Interviewer: A tryptophan sits on one helix of our target, a DUF1492 domain-containing protein from Veillonella.

The target sequence is: MTAIQCLERLRDMQIELRRLERDIKELRSKLYSLKAIDYSKDRISGGHSKDLGDEVAEFNDKLNEAQAKWQRLISYSDTVDEMINQIGSCEYRALLHERYINCGSWEQVAEVVGVTREWIRKRMYREAIHEFEKIYKKSWHELAVIGTENVI

The starting nanobody, numbered sequentially rather than by antibody convention, is: QVQLVESGGGLVQAGGSLRLSCAASGRTFDIYRYGWFRRAPGKEREFVATIYDITGTTFYTDSVKGRFTISRDHAKNTVSLQMNSLRPEDTAVYYCAASRSLLSKRRVEGYDYWGQGTRVTVSA

The predicted pose of the binder on its target:
Amino acid sequence: MTAIQCLERLRDMQIELRRLERDIKELRSKLYSLKAIDYSKDRISGGHSKDLGDEVAEFNDKLNEAQAKWQRLISYSDTVDEMINQIGSCEYRALLHERYINCGSWEQVAEVVGVTREWIRKRMYREAIHEFEKIYKKSWHELAVIGTENVI
Amino acid sequence: QVQLVESGGGLVQAGGSLRLSCAASGRTFDIYRYGWFRRAPGKEREFVATIYDITGTTFYTDSVKGRFTISRDHAKNTVSLQMNSLRPEDTAVYYCAASRSLLSKRRVEGYDYWGQGTRVTVSA
């Protein structure tokens, strides 16, 4: 896995988790609606509540999935952030942190660093990646293991 | 926008407990993380705890681990910090914070919205 692939994986993990969390937010809203219906009725014994039970089970399954993904994302992010923090240049650290830790657009990166997007594209990004790569080569074994654990 | 209002600060003796509360209002649907930060006299604001809004996953700075508990109440739209076994070095103004970002959990720059702060004083 290249230094760039390592950084891009961090963004990809964030995108995946955001999609999952949108699903959970929607399910939570649906569960509140279903609970309101059940509460407003006198319950009758029998299979009356199957839809609510199915939705609660799905919600809990997705919460467990999200919690596991959060734990991996945070561990991976902490390792990458520690590597970024070893870079000597404060400008390169700010660039990589905004892009990959904060998942910012290139416009947001340019604003944080105080330069043009063109300057980043022509020179700064390559230099920042080169500095990160020096540190990454010393640590790539640990990151490769953490990255493959995203399956769990 | 999002508004955050802290409450529950005060004076307490070492070994005591306090519970801070943060009421969130406004467009909170886009908030992914809530956090507590603190600023001791003459020092920079530092991370205390964060909670991820959906999963409830929590992280703490080492100095408060095992003593402080951050929690989230979705129905009341509040975030709380239970502080036990308080020490004089916990004396600070405590700030509630909210973020639209998934990561940056330990950095001030990673939070978009801030409360006014509530003062906690722990006497020896």

Designer: Every structure and change in binding here is computed, not measured. Each trial mutates the current lead, initially this nanobody, which has no reliable placement on the target.

Interviewer: With I to Y at position 54 in CDR2 and L to W at position 103 in CDR3, does binding match, exceed or fall short of the lead's?

Designer: It is predicted to fall short. Neither enlarged side chain has dependable contacts to explain why.

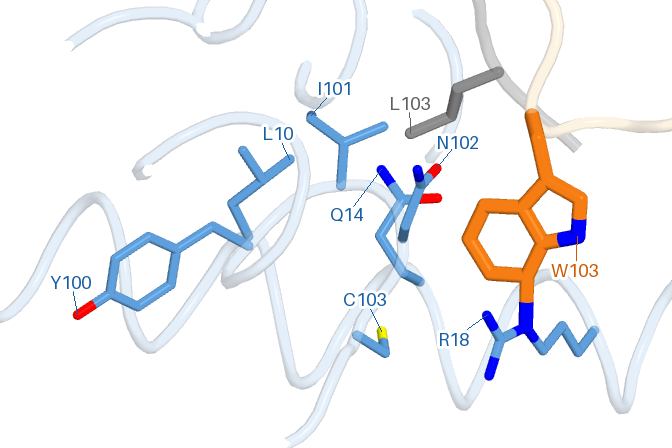
L to W at position 103, old side chain gray and new orange, with target Q14, Y100 and I101 in blue. These views use one predicted model apiece and draw its polar contacts as dashes; the text goes by what most predictions agree on, which may be fewer bonds.

Interviewer: Do T to R at position 55 and F to Y at position 59 damage binding?

Designer: They do; predicted binding suffers. With added charge and a new aromatic hydroxyl in CDR2, placement stays uncertain.

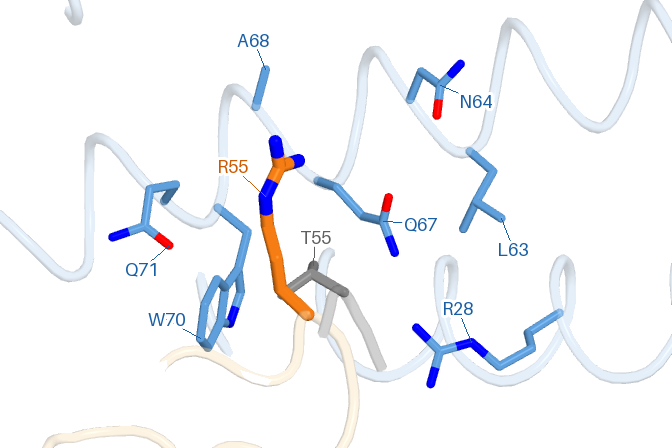
T to R at position 55, with target R28, Q67 and W70.

Interviewer: Is complex formation favored by D to E at position 30 and F to L at position 59?

Designer: It is predicted to be about the same with the longer CDR1 acid and smaller CDR2 hydrophobe, so neither is kept.

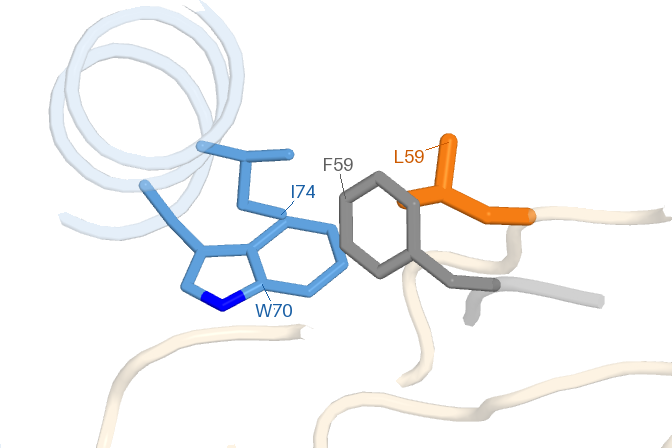
F to L at position 59, with target W70 and I74.

Interviewer: Do Y to I at position 52 and K to M at position 105 improve or spoil binding?

Designer: Seemingly neither, in the prediction. Trading a ring and a charge for aliphatic chains leaves the nanobody unplaced.

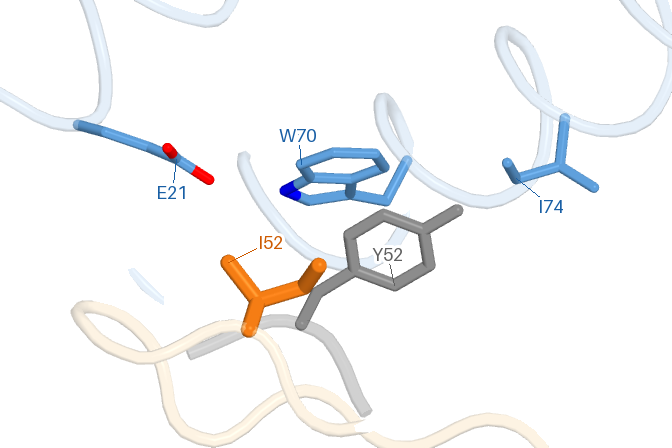
Y to I at position 52, with target E21, W70 and I74.

Interviewer: Do T to I at position 55 and L to Y at position 103 retain the lead's binding?

Designer: They roughly retain it, as modelled, still without a defined interface.

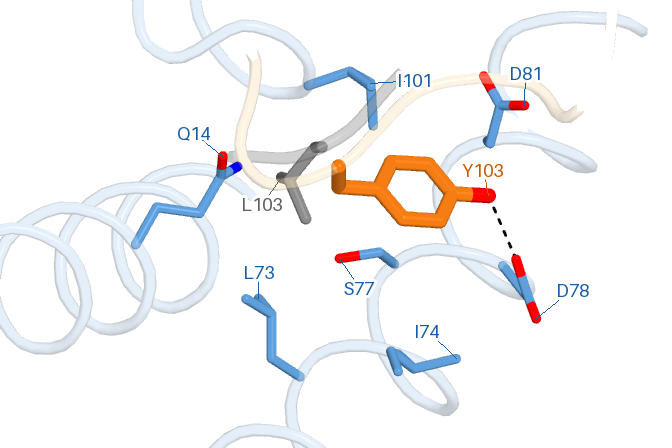
L to Y at position 103, with target I74, S77 and I101.

Interviewer: Is binding harmed by Y to F at position 52 and S to P at position 104?

Designer: It is; expected binding drops. Both remove hydroxyls and proline restricts the backbone, but no trustworthy contacts identify the cause.

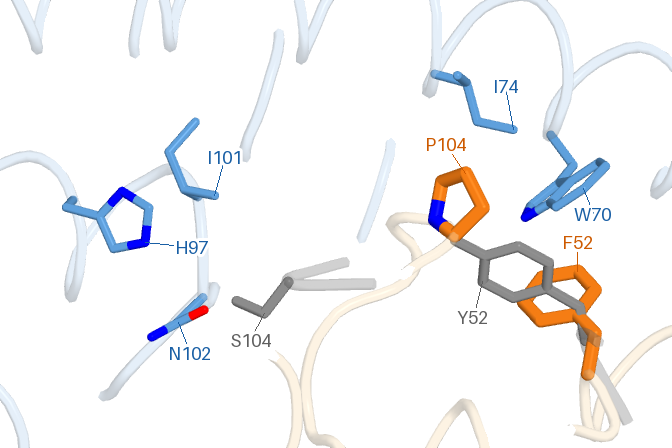
Y to F at position 52 and S to P at position 104, with target W70, I74 and I101.

Interviewer: Do F to Y at position 29 and I to E at position 54 favor or disfavor the complex?

Designer: Neither; predicted formation is essentially unaffected by these more polar side chains.

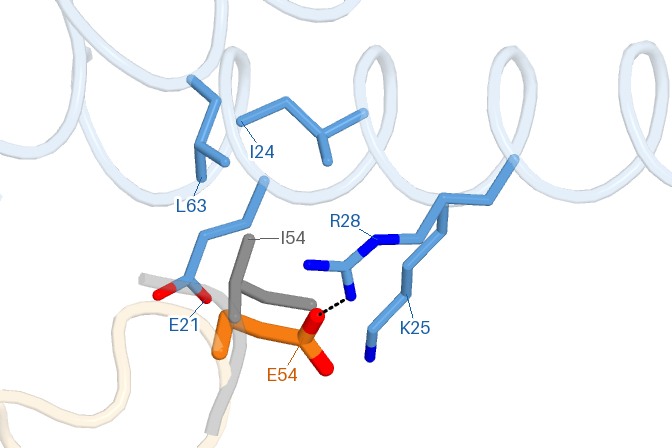
I to E at position 54, with target E21, K25 and R28.

Interviewer: Do F to K at position 29 and Y to M at position 52 help or spoil binding?

Designer: They tend to spoil predicted binding. Two aromatic rings go, with no clear pose to interpret. The starting nanobody remains the lead.

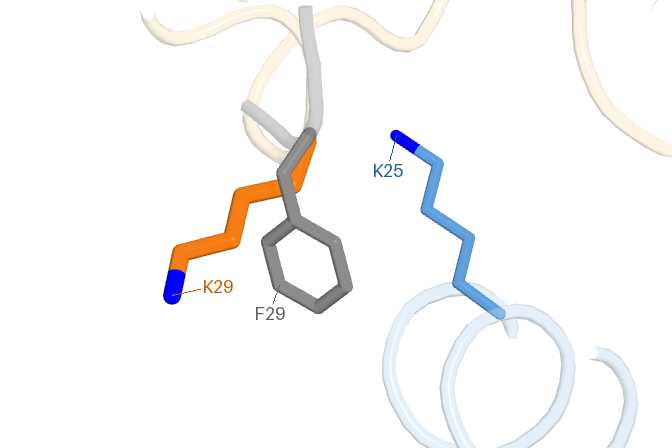
F to K at position 29, with target K25.

Interviewer: With Y to I at position 52 and K to F at position 105, does binding match, exceed or trail the lead's?

Designer: It is predicted to exceed it, and both mutations carry forward. A credible pose appears, with binder I52 against target W70 and binder F105 against target I74. The earlier variant with methionine at 105 is otherwise identical, which points to phenylalanine. Its rigid ring may cover that hydrophobic spot better.

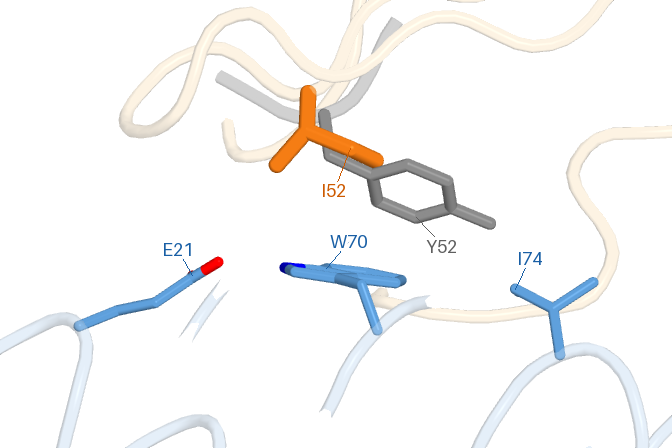
Y to I at position 52, with target E21, W70 and I74.

Interviewer: Do F to G at position 29 and L to Y at position 103 damage binding?

Designer: They do; predicted binding suffers badly, and the pose becomes uncertain. In the lead, binder F29 rests on target K25 and hydrogen-bonds to it through the backbone, while binder L103 nestles among target Q14, L73, S77 and I101. Glycine may forfeit packing, or tyrosine may crowd that site, though it brought no net loss in an earlier pairing.

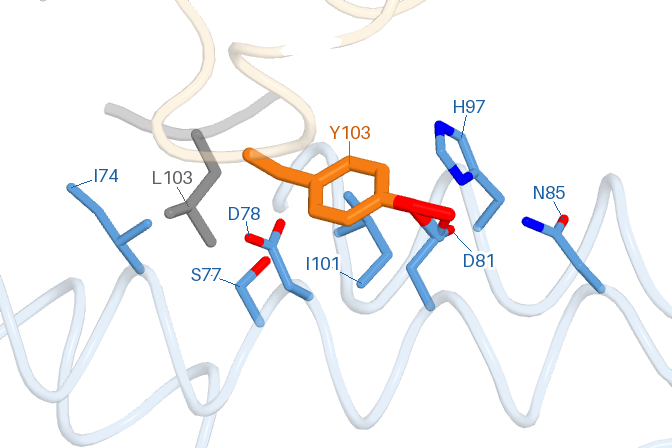
L to Y at position 103, with target S77, D81 and I101.

Interviewer: Is the complex favored or disfavored by I to Y at position 52 and F to L at position 105?

Designer: Disfavored, by prediction. The lead's packing against target W70 and I74 gives way to an unsettled pose. Leucine may be too small to replace the ring, but this trial cannot separate the mutations.

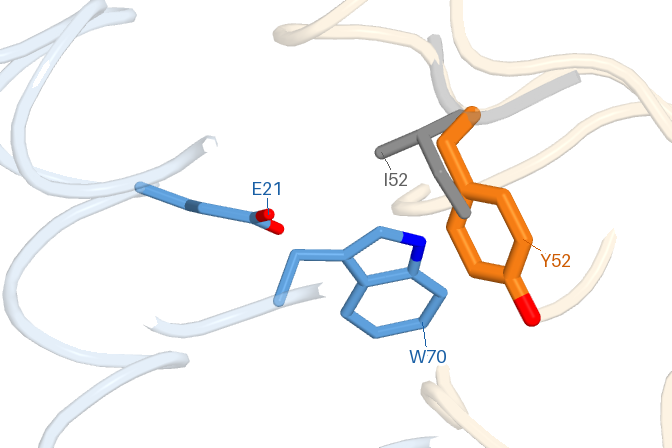
I to Y at position 52, with target E21 and W70.

Interviewer: Do R to W at position 100 and L to D at position 102 improve or spoil binding?

Designer: They spoil computed binding severely, leaving no reliable pose. In the lead, binder R100 only grazes target R18, whereas binder L102 lies against target Q14, L17, R18 and W70. Aspartate plausibly sacrifices that packing and repels nearby target E21, although the bulky tryptophan could also contribute.

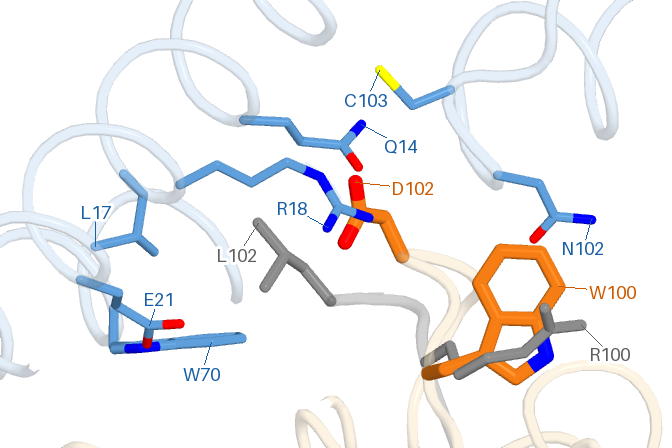
L to D at position 102 and R to W at position 100, laid onto the earlier design's pose, with target L17, R18 and E21.

Interviewer: With T to V at position 57 and L to R at position 102, does binding equal, exceed or fall short of the lead's?

Designer: It exceeds it in the prediction, making this the current lead. Binder T57 only brushed target Q67; valine, with a methyl replacing the hydroxyl, fits against target Q67, W70 and Q71. Binder R102 trades leucine's packing for a salt bridge to target E21, despite the like charge of target R18 nearby. Either mutation could drive the gain.

The pose also shifts. Binder Y32 gains a hydrogen bond to target E21 and binder T55 a backbone one to target Q67, while binder F29 loses its bond to target K25.

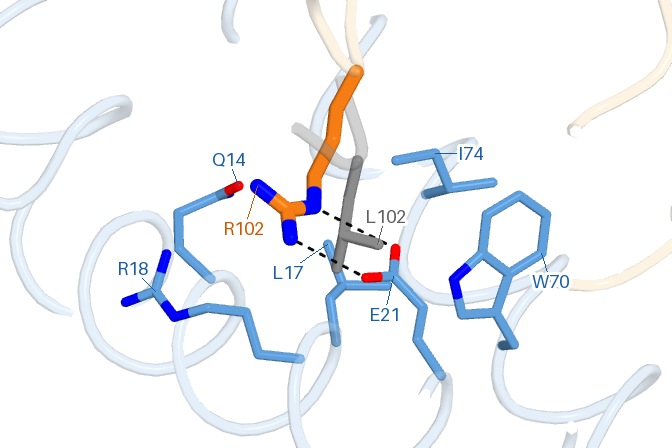
L to R at position 102, with target L17, R18 and E21.

Interviewer: Do Y to M at position 32 and T to V at position 55 hurt binding?

Designer: They do; modelled binding falls sharply. Methionine loses tyrosine's hydrogen bond to target E21 and scarcely reaches it. Valine keeps the backbone bond to target Q67 but, as the pose moves, leaves target E21, I24 and W70 for L63 and Q67. Binder V57 and F59 also lose target W70, so uncovering that ring may be part of the cost.

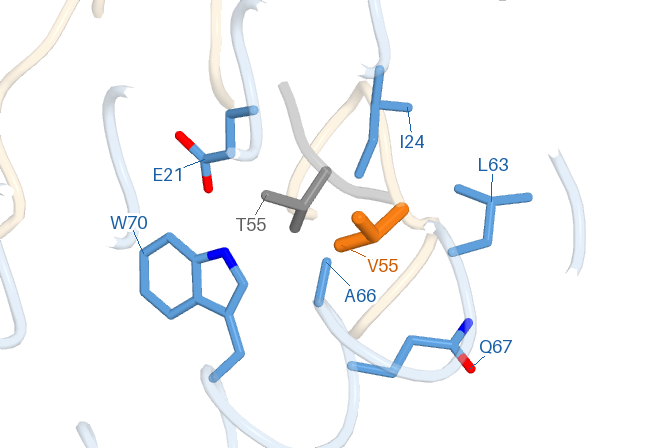
T to V at position 55, with target I24, L63, Q67 and W70.

Interviewer: Is complex formation favored or disfavored by D to S at position 30 and I to Y at position 52?

Designer: Strongly favored, as predicted, and both are kept. Isoleucine touched only target W70, while tyrosine spans W70 and I74. Binder F105 picks up target I74 and binder R106 picks up target D78, as binder L103 releases both. Position 30 makes no lasting contact either way, so tyrosine's broad ring is the likelier cause, though removing an acid may matter. The earlier setback with this tyrosine may reflect the loss of binder F105.

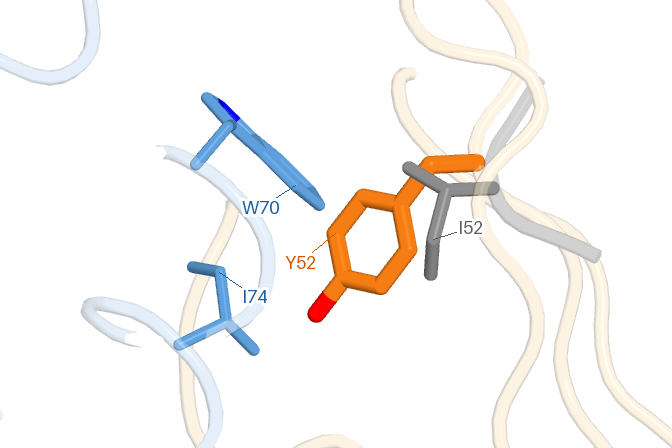
I to Y at position 52, with target W70 and I74.

Interviewer: Do I to D at position 54 and R to Q at position 107 tend to improve or spoil binding?

Designer: They tend to spoil predicted binding. Aspartate keeps the backbone hydrogen bond to target R28 but loses isoleucine's packing against target E21 and K25. Neutral glutamine gives up arginine's salt bridge to target D81 and only skims E82 and N85. Either loss could explain it.

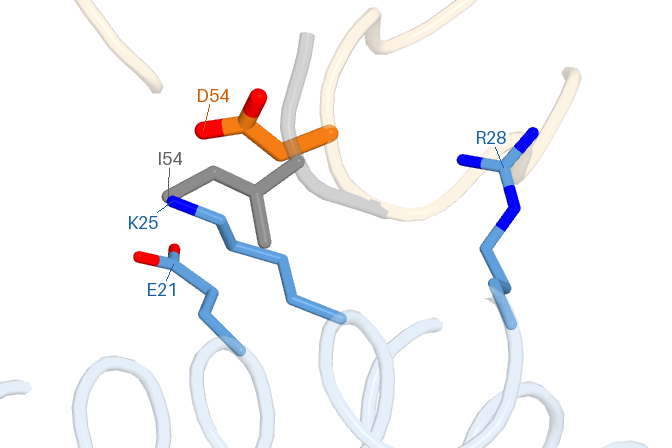
I to D at position 54, with target E21, K25 and R28.

Interviewer: Which design comes out best overall?

Designer: The one carrying S30, V57, R102 and F105, with Y52 restored. It is predicted to bind far better than the start, through a confidently modelled interface.

Its sequence is: QVQLVESGGGLVQAGGSLRLSCAASGRTFSIYRYGWFRRAPGKEREFVATIYDITGVTFYTDSVKGRFTISRDHAKNTVSLQMNSLRPEDTAVYYCAASRSRLSFRRVEGYDYWGQGTRVTVSA

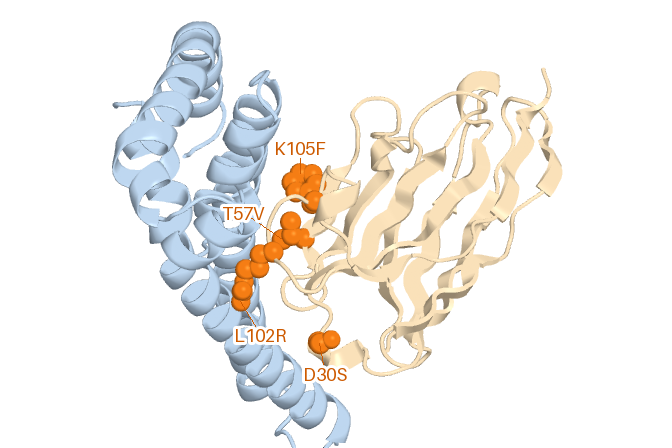
The whole final complex, target pale blue and binder pale orange, with side chains that differ from the start as orange spheres.

Interviewer: What does this target want from a binder?

Designer: The predictions favor covering target W70 and I74 with aromatic rings at binder positions 52 and 105, supported by binder V57 and F59. Binder I54 and T55 add packing and backbone hydrogen bonds to target R28, and binder L103 fits against target M13, S77 and I101.

Around that hydrophobic center, they favor arginines facing acids: binder R102, R106 and R107 pair with target E21, D78 and D81 respectively, and binder S104 also hydrogen-bonds to target D81.

They discourage aspartate at binder position 102, aliphatic replacements at 105, and removing the hydroxyls at 32 and 55 together. Giving up packing at 29 or 54, or the charge at 107, also looks risky. Because the mutations come in pairs, most of these single-position preferences remain inferences.